Engineer: The target is the Lcl C-terminal domain-containing protein from Crenothrix polyspora: MCKQTKTAVLTCLMALLLPSITEAAQLCKAASIRATSPTNQYTDHKNGTVTSNRTGLMWKKCSEGQSWSVANGRCSGTAAKYSWQTALNRATAVNSKGGFAGKTDWRLPNIKDLASIVEEQCINPAINLAVFPATPSGWFWSSSPGDNVGAANAWYLDFSTGNDNWDYKILFEGRVRLVRSGL

The starting binder is a nanobody, numbered sequentially along its chain: QVQLVESGGGLVQAGGSLRLSCAASGFTSSIPAMGWYRQAPGKEREFVAAIRIRSGSTYYADSVKGRFTISRDNAKNTVYLQMNSLKPEDTAVYYCAVSEIPLVRSEEFYDYWGQGTQVTVSS

Structure prediction before any mutation:
Amino acid sequence: MCKQTKTAVLTCLMALLLPSITEAAQLCKAASIRATSPTNQYTDHKNGTVTSNRTGLMWKKCSEGQSWSVANGRCSGTAAKYSWQTALNRATAVNSKGGFAGKTDWRLPNIKDLASIVEEQCINPAINLAVFPATPSGWFWSSSPGDNVGAANAWYLDFSTGNDNWDYKILFEGRVRLVRSGL
Amino acid sequence: QVQLVESGGGLVQAGGSLRLSCAASGFTSSIPAMGWYRQAPGKEREFVAAIRIRSGSTYYADSVKGRFTISRDNAKNTVYLQMNSLKPEDTAVYYCAVSEIPLVRSEEFYDYWGQGTQVTVSS
Repeated sequence: MCKQTKTAVLTCLMALLLPSITEAAQLCKAASIRATSPTNQYTDHKNGTVTSNRTGLMWKKCSEGQSWSVANGRCSGTAAKYSWQTALNRATAVNSKGGFAGKTDWRLPNIKDLASIVEEQCINPAINLAVFPATPSGWFWSSSPGDNVGAANAWYLDFSTGNDNWDYKILFEGRVRLVRSGL
Repeated sequence: QVQLVESGGGLVQAGGSLRLSCAASGFTSSIPAMGWYRQAPGKEREFVAAIRIRSGSTYYADSVKGRFTISRDNAKNTVYLQMNSLKPEDTAVYYCAVSEIPLVRSEEFYDYWGQGTQVTVSS
């Protein structure tokens, strides 16, 4: 944007007036950790879904709240946050409104489903962004109830680190990625 | 043919140290996670420590933080639990476990378990 000319002073001053943007970048240790969710493990259906060839699970590429752009091949908008109950209801809402990509059997993933899409060589987020673009670095609800305190907790996966944890269903909000079991 | 071989348990005086080892064999791919659980008489089995093998990230129960250290030797598929400043309440059977997925915080995530090794801490 900035050119090195006598009139470039005004252009460089315009650049200095831009707000300072510091974005957290994904960090991947490809030299020391072998990829655990490489792109070649997925079949991209080009319709906003991928199937993991390792697990047979089909995933929406975008987080709920975002929109898939067929023309641009990317996810746009902001991933929405949900209580655990509204995270469960999100799948029903998608299915009852005609589904997605011709399928009406979407569900909230269990904790093992979520673990299967973690990219362990990466953090912030711990996911393959070529397969799951614009995934926010943060926690995603699973359908798995927690072991402690009975029905009060549910498991989530924190895609900032790839770590599993649990928290109170009614006190916290997480994001949602929908999945379906293949045939 | 999957085997978890534990060693290093025994009797030790309070304030002492022990180092447990768990060697895993028979796995066809790199192990995602390994952990240690313990069970005292009359109590439920409880989480002690875990490590995500590929990243090296470690996790500890609050009761052992600062005293116990889990570490790995990936060339040998072996994890160690260094137990320092031992207390009588650390007395338990210690179990090694392997998860074939990178989940560490619940015993339900672990697919294979060792037979356990007794640690007894006398006062």

Analyst: Every structure here is computed rather than measured, as is every verdict on whether a mutation helps, harms or preserves binding.

Engineer: In CDR2, the binder's R52 packs against and hydrogen-bonds to the target's N163, and forms a salt bridge with D164. Tell me if R to Y at position 52 compromises binding.

Analyst: Yes, predicted binding is severely compromised, and no reliable pose emerges. Tyrosine lacks arginine's charge and flexible reach, which probably matter beside this acidic surface.

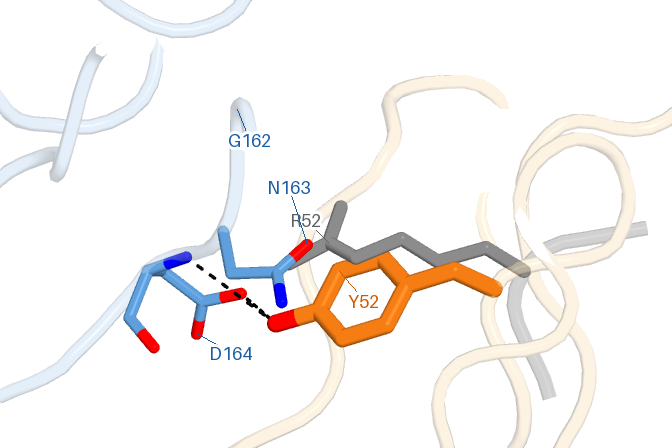
R to Y at position 52 near the target's G162, N163 and D164, with the old side chain gray, the new one orange and target residues blue. Dashes in these pictures mark polar contacts in a single prediction; some don't hold up in repeat predictions, and the text doesn't count them.

Engineer: F109 in CDR3 rests against the target's I111 and W155. Explain whether F to Q at position 109 gains or loses affinity.

Analyst: It loses a great deal of predicted affinity, and the binder cannot be placed with confidence. A polar amide is likely a poor substitute for a ring covering hydrophobic side chains.

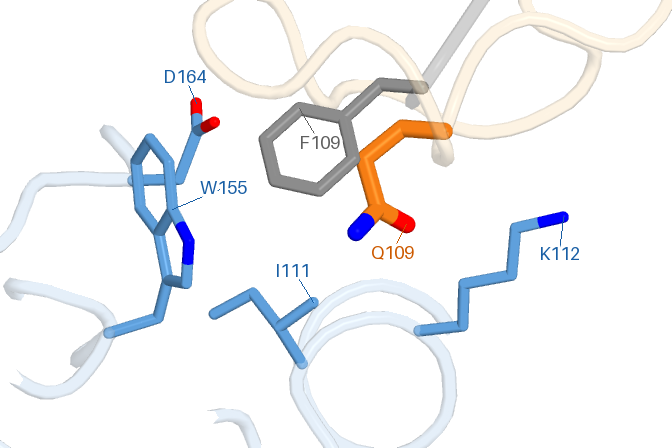
F to Q at position 109, with the target's I111, K112, W155 and D164.

Engineer: P102, also in CDR3, lies against the target's A115 and E120. Should P to G at position 102 be avoided?

Analyst: Yes, predicted binding drops. Glycine only grazes the target's D164. The binder's R52 leaves N163 and D164 for E120, and its R105 gains a hydrogen bond to N165. Losing proline's ring probably costs both packing and loop rigidity.

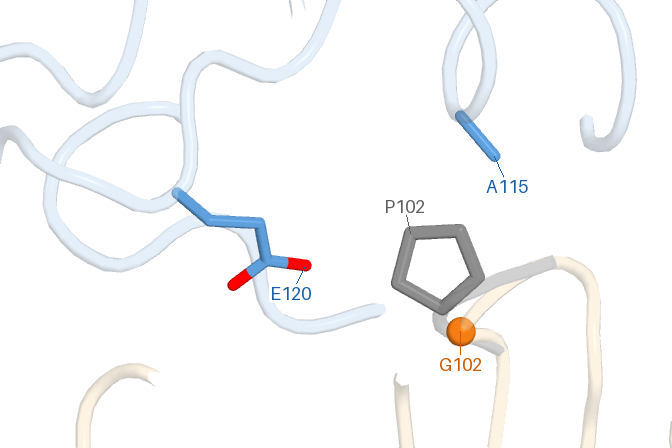
P to G at position 102, with the target's A115 and E120.

Engineer: The binder's V104 hydrogen-bonds through its backbone to the target's D164. Does V to Y at position 104 compromise binding?

Analyst: Yes, modelled binding weakens. Tyrosine packs against D164, but the backbone bond disappears. The bulkier side chain may push the main chain out of position.

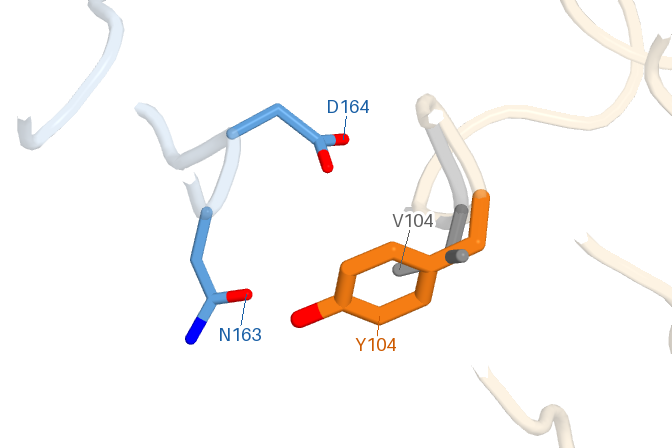
V to Y at position 104, with the target's N163 and D164.

Engineer: Y59 in CDR2 packs against the target's N163 and hydrogen-bonds to it. Does Y to N at position 59 gain or lose affinity?

Analyst: It gains predicted affinity and becomes the working design. N59 hydrogen-bonds to the backbone of the target's D164, and the binder's T58 backbone bonds to N163. R52 gives up N163 and D164, instead pairing with the target's E120 and packing on G162. The benefit may come from CDR2 resettling as a whole, since a similar R52 shift accompanied a loss with glycine at 102.

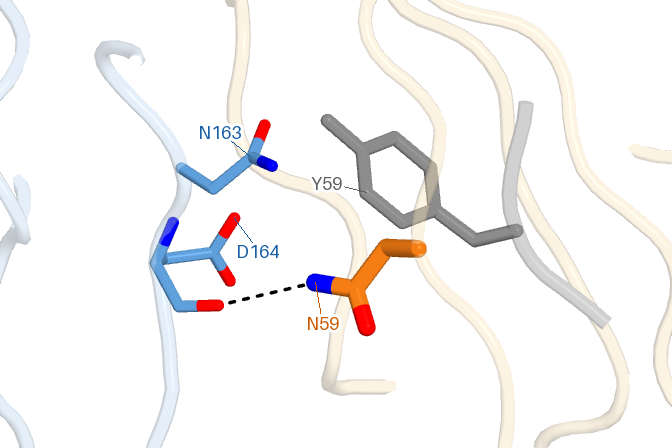
Y to N at position 59, with the target's N163 and D164.

Engineer: The binder's nearby S57 only brushes the target's T161 and N163. Should S to F at position 57 be avoided?

Analyst: No, it boosts predicted binding, and the working design now carries F57 with N59. The ring packs against the target's I123 and T161, plausibly burying surface that serine cannot reach. R52 gains hydrogen bonds to N163 and the T161 backbone while losing one to the G162 backbone. The bonds just gained by T58 and N59 also vanish, so they appear dispensable.

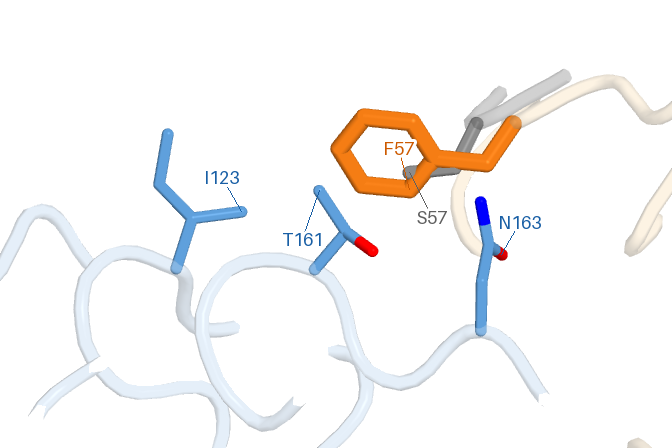
S to F at position 57, with the target's I123, T161 and N163.

Engineer: Back to the binder's F109, against the target's I111 and W155. Tell me if F to M at position 109 compromises binding.

Analyst: Yes, heavily, according to the prediction. Methionine leaves both partners and lies against the target's K112, although the binder's N59 recovers its bond to the D164 backbone. Taken with glutamine, this suggests that the site needs a broad, flat ring and that hydrophobicity alone is insufficient.

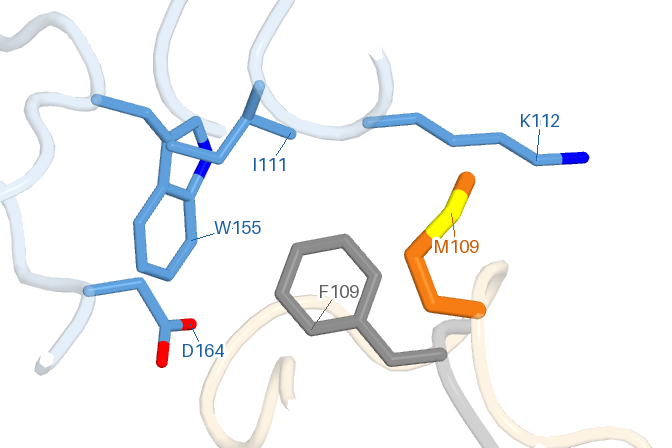
F to M at position 109, with the target's I111, K112, W155 and D164.

Engineer: L103 in CDR3 nestles among the target's I111, K112, A115 and D164. Explain whether L to F at position 103 gains or loses affinity against the working design.

Analyst: Predicted affinity falls sharply, with no trustworthy pose. Phenylalanine is still hydrophobic, so the likely trouble is shape: a larger, rigid ring may not fit where leucine does.

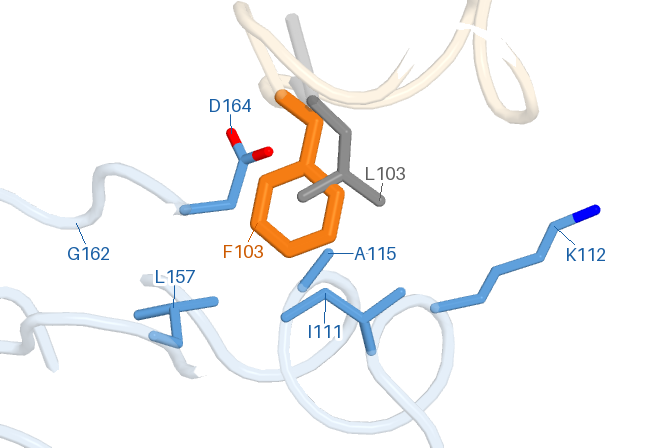
L to F at position 103, with the target's I111, K112, A115, L157, G162 and D164.

Engineer: S55 in CDR2 makes only glancing contact with the target's I33 and E120. Should S to D at position 55 be avoided?

Analyst: Yes, computed binding drops steeply, and the placement becomes uncertain. Aspartate would bring a negative charge near E120, probably repelling it and disturbing its pairing with the binder's arginines.

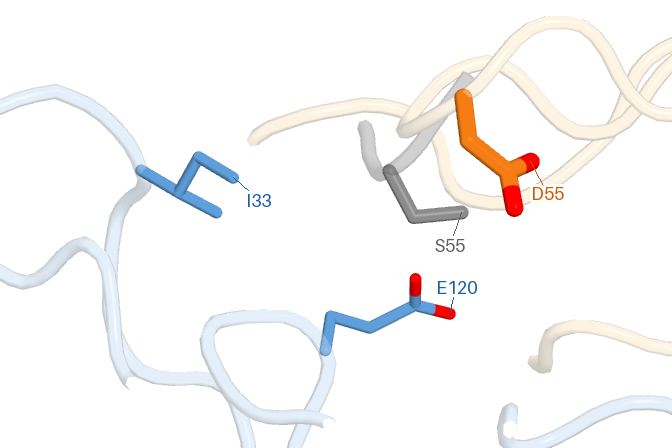
S to D at position 55, with the target's I33 and E120.

Engineer: The binder's R54 packs on the target's T36 and E120 and forms a salt bridge with E120. Does R to H at position 54 compromise binding?

Analyst: Yes, the predicted loss is large. Histidine still touches E120, but the salt bridge and the T36 contact go, and the binder's P102 also loses E120. Being shorter and mostly uncharged, histidine probably cannot hold that glutamate as arginine does.

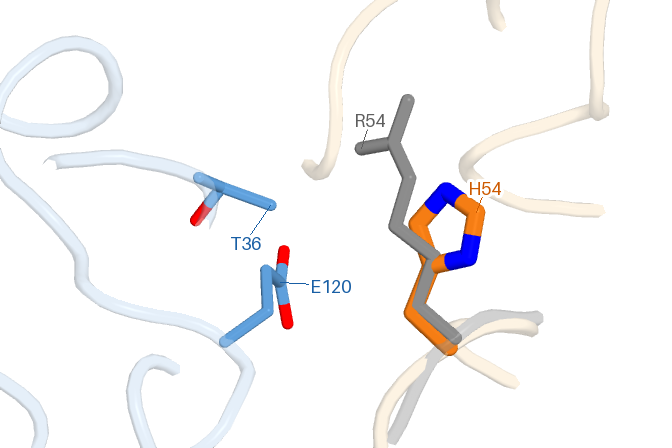
R to H at position 54, with the target's T36 and E120.

Engineer: Return to the binder's L103, among the target's I111, K112, A115 and D164. Does L to K at position 103 gain or lose affinity?

Analyst: It loses much of its predicted affinity, and no dependable pose is found. Despite the nearby D164, lysine would put a charge beside hydrophobic residues and the target's own K112. Together with phenylalanine, this points to a site selective for both shape and nonpolar character.

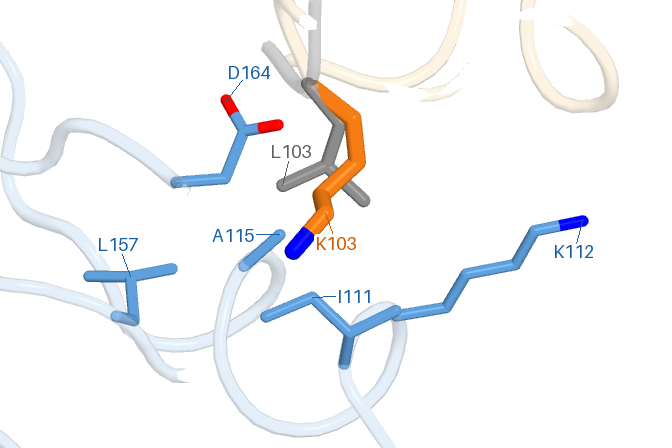
L to K at position 103, laid onto the earlier design's pose, with the target's I111, K112, A115, L157 and D164.

Engineer: P32 in CDR1 has no consistent contact with the target. Should P to R at position 32 be avoided?

Analyst: Not necessarily; it is about neutral in the prediction, so the working design keeps proline. R32 forms a salt bridge with the target's E120, but the binder's R54 loses its own and P102 loses its packing there. One arginine seems simply to replace another.

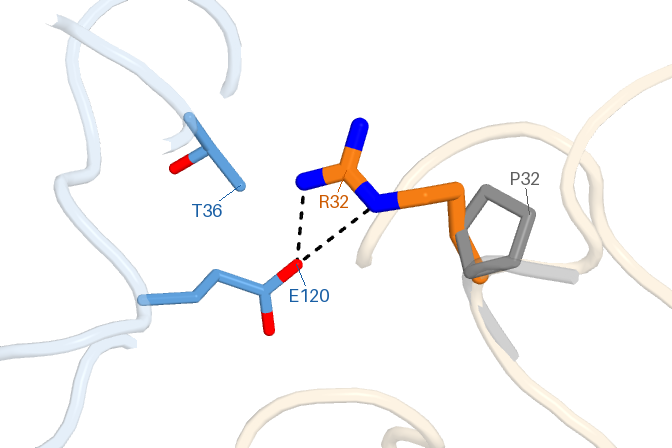
P to R at position 32, with the target's T36 and E120.

Engineer: In the working design, P102 rests against the target's E120. Tell me if P to K at position 102 compromises binding.

Analyst: Yes, predicted binding is badly compromised, and the pose is unresolved. A nearby opposite charge is no guarantee of a gain. As with glycine, the loop may miss proline's constraint.

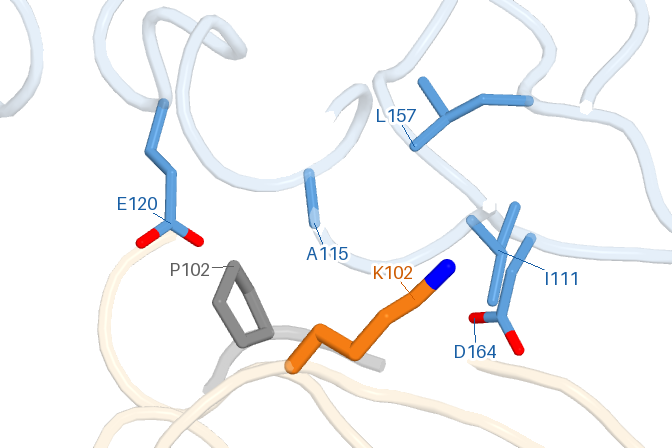
P to K at position 102, laid onto the earlier design's pose, with the target's I111, A115, E120, L157 and D164.

Engineer: Take that same proline beside the target's E120. Explain whether P to W at position 102 gains or loses affinity.

Analyst: It loses predicted affinity by a wide margin. Tryptophan packs on the target's T36 and E120, and the binder's S55 gains a hydrogen bond to E120. However, R54 abandons its salt bridge, turning to the target's I33 and the R34 backbone. The added contacts apparently cannot make up for that and for losing proline's compact, rigid shape.

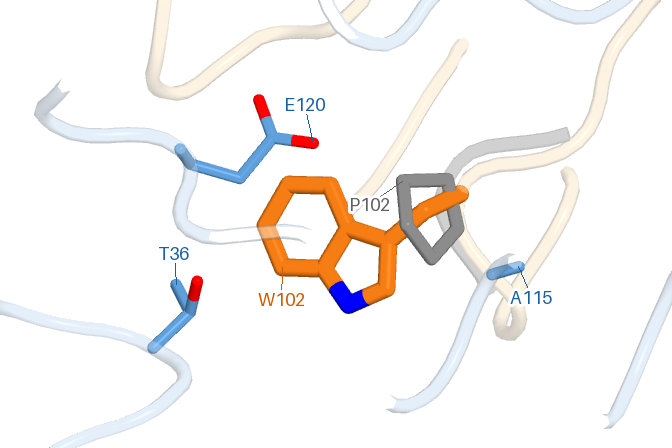
P to W at position 102, with the target's T36, A115 and E120.

Engineer: The binder's N59 now only skims the target's N163 and D164. Should N to F at position 59 be avoided?

Analyst: No, this mutation boosts predicted binding and joins the working design. F59 packs on N163, the binder's R52 regains its hydrogen bond to the G162 backbone, and R105 packs on the target's N165. With F57 present, asparagine was doing little, so a ring probably uses the space better. That does not explain why the original tyrosine trailed asparagine; its hydroxyl or the different neighbor at 57 could be responsible.

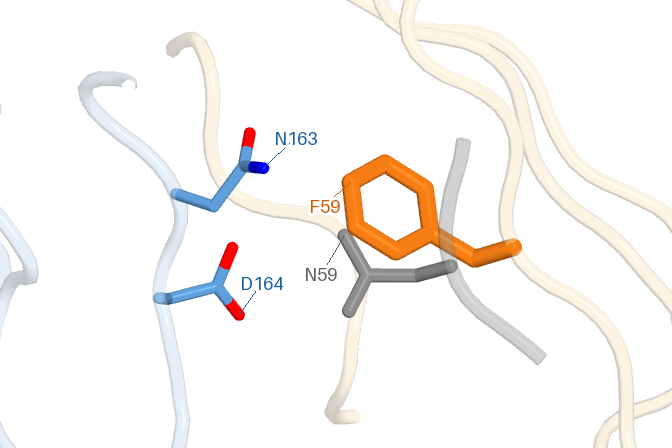
N to F at position 59, with the target's N163 and D164.

Engineer: Which design is best overall, and what does this target want from a binder?

Analyst: The design from that last step, with S to F at position 57 and Y to F at position 59. It is predicted to bind far better than the start, with a confidently modelled interface: QVQLVESGGGLVQAGGSLRLSCAASGFTSSIPAMGWYRQAPGKEREFVAAIRIRSGFTFYADSVKGRFTISRDNAKNTVYLQMNSLKPEDTAVYYCAVSEIPLVRSEEFYDYWGQGTQVTVSS

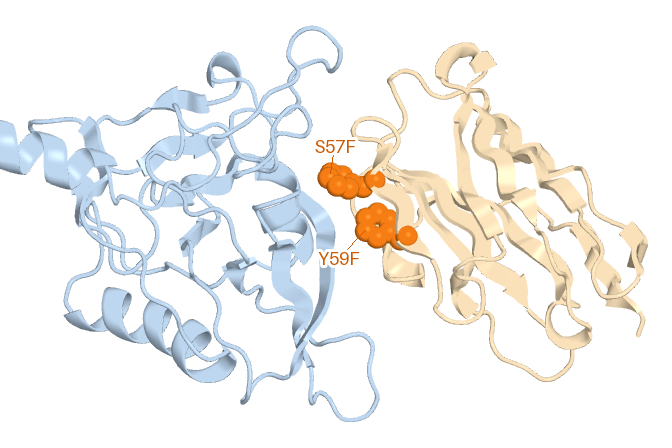
The whole final complex, with the target pale blue, the binder pale orange and the side chains that differ from the start as orange spheres.

In CDR2, the predictions favor arginines at 52 and 54, both paired with the target's E120, with R52 also hydrogen-bonding along T161 to N163. They favor phenylalanine at 57 against I123 and T161 and, alongside it, phenylalanine at 59 against N163.

In CDR3, they favor the original residues: rigid proline at 102, leucine at 103 against the target's helical I111, K112 and A115, valine at 104 with its backbone bonded to D164, and an aromatic ring at 109 over I111 and W155. The binder's I101 touches K112, R105 engages W155, D164 and N165, and S106 touches W155, but none of these was varied.

The predictions argue against an acidic residue at 55, replacing either CDR2 arginine with a ring, extra bulk at 102 to 104, lysine at 102 or 103, glycine at 102, and a flexible chain at 109. Another arginine near E120 brings no expected gain. The favored approach is to preserve the fit of CDR3 and add packing where CDR2 meets the target only lightly.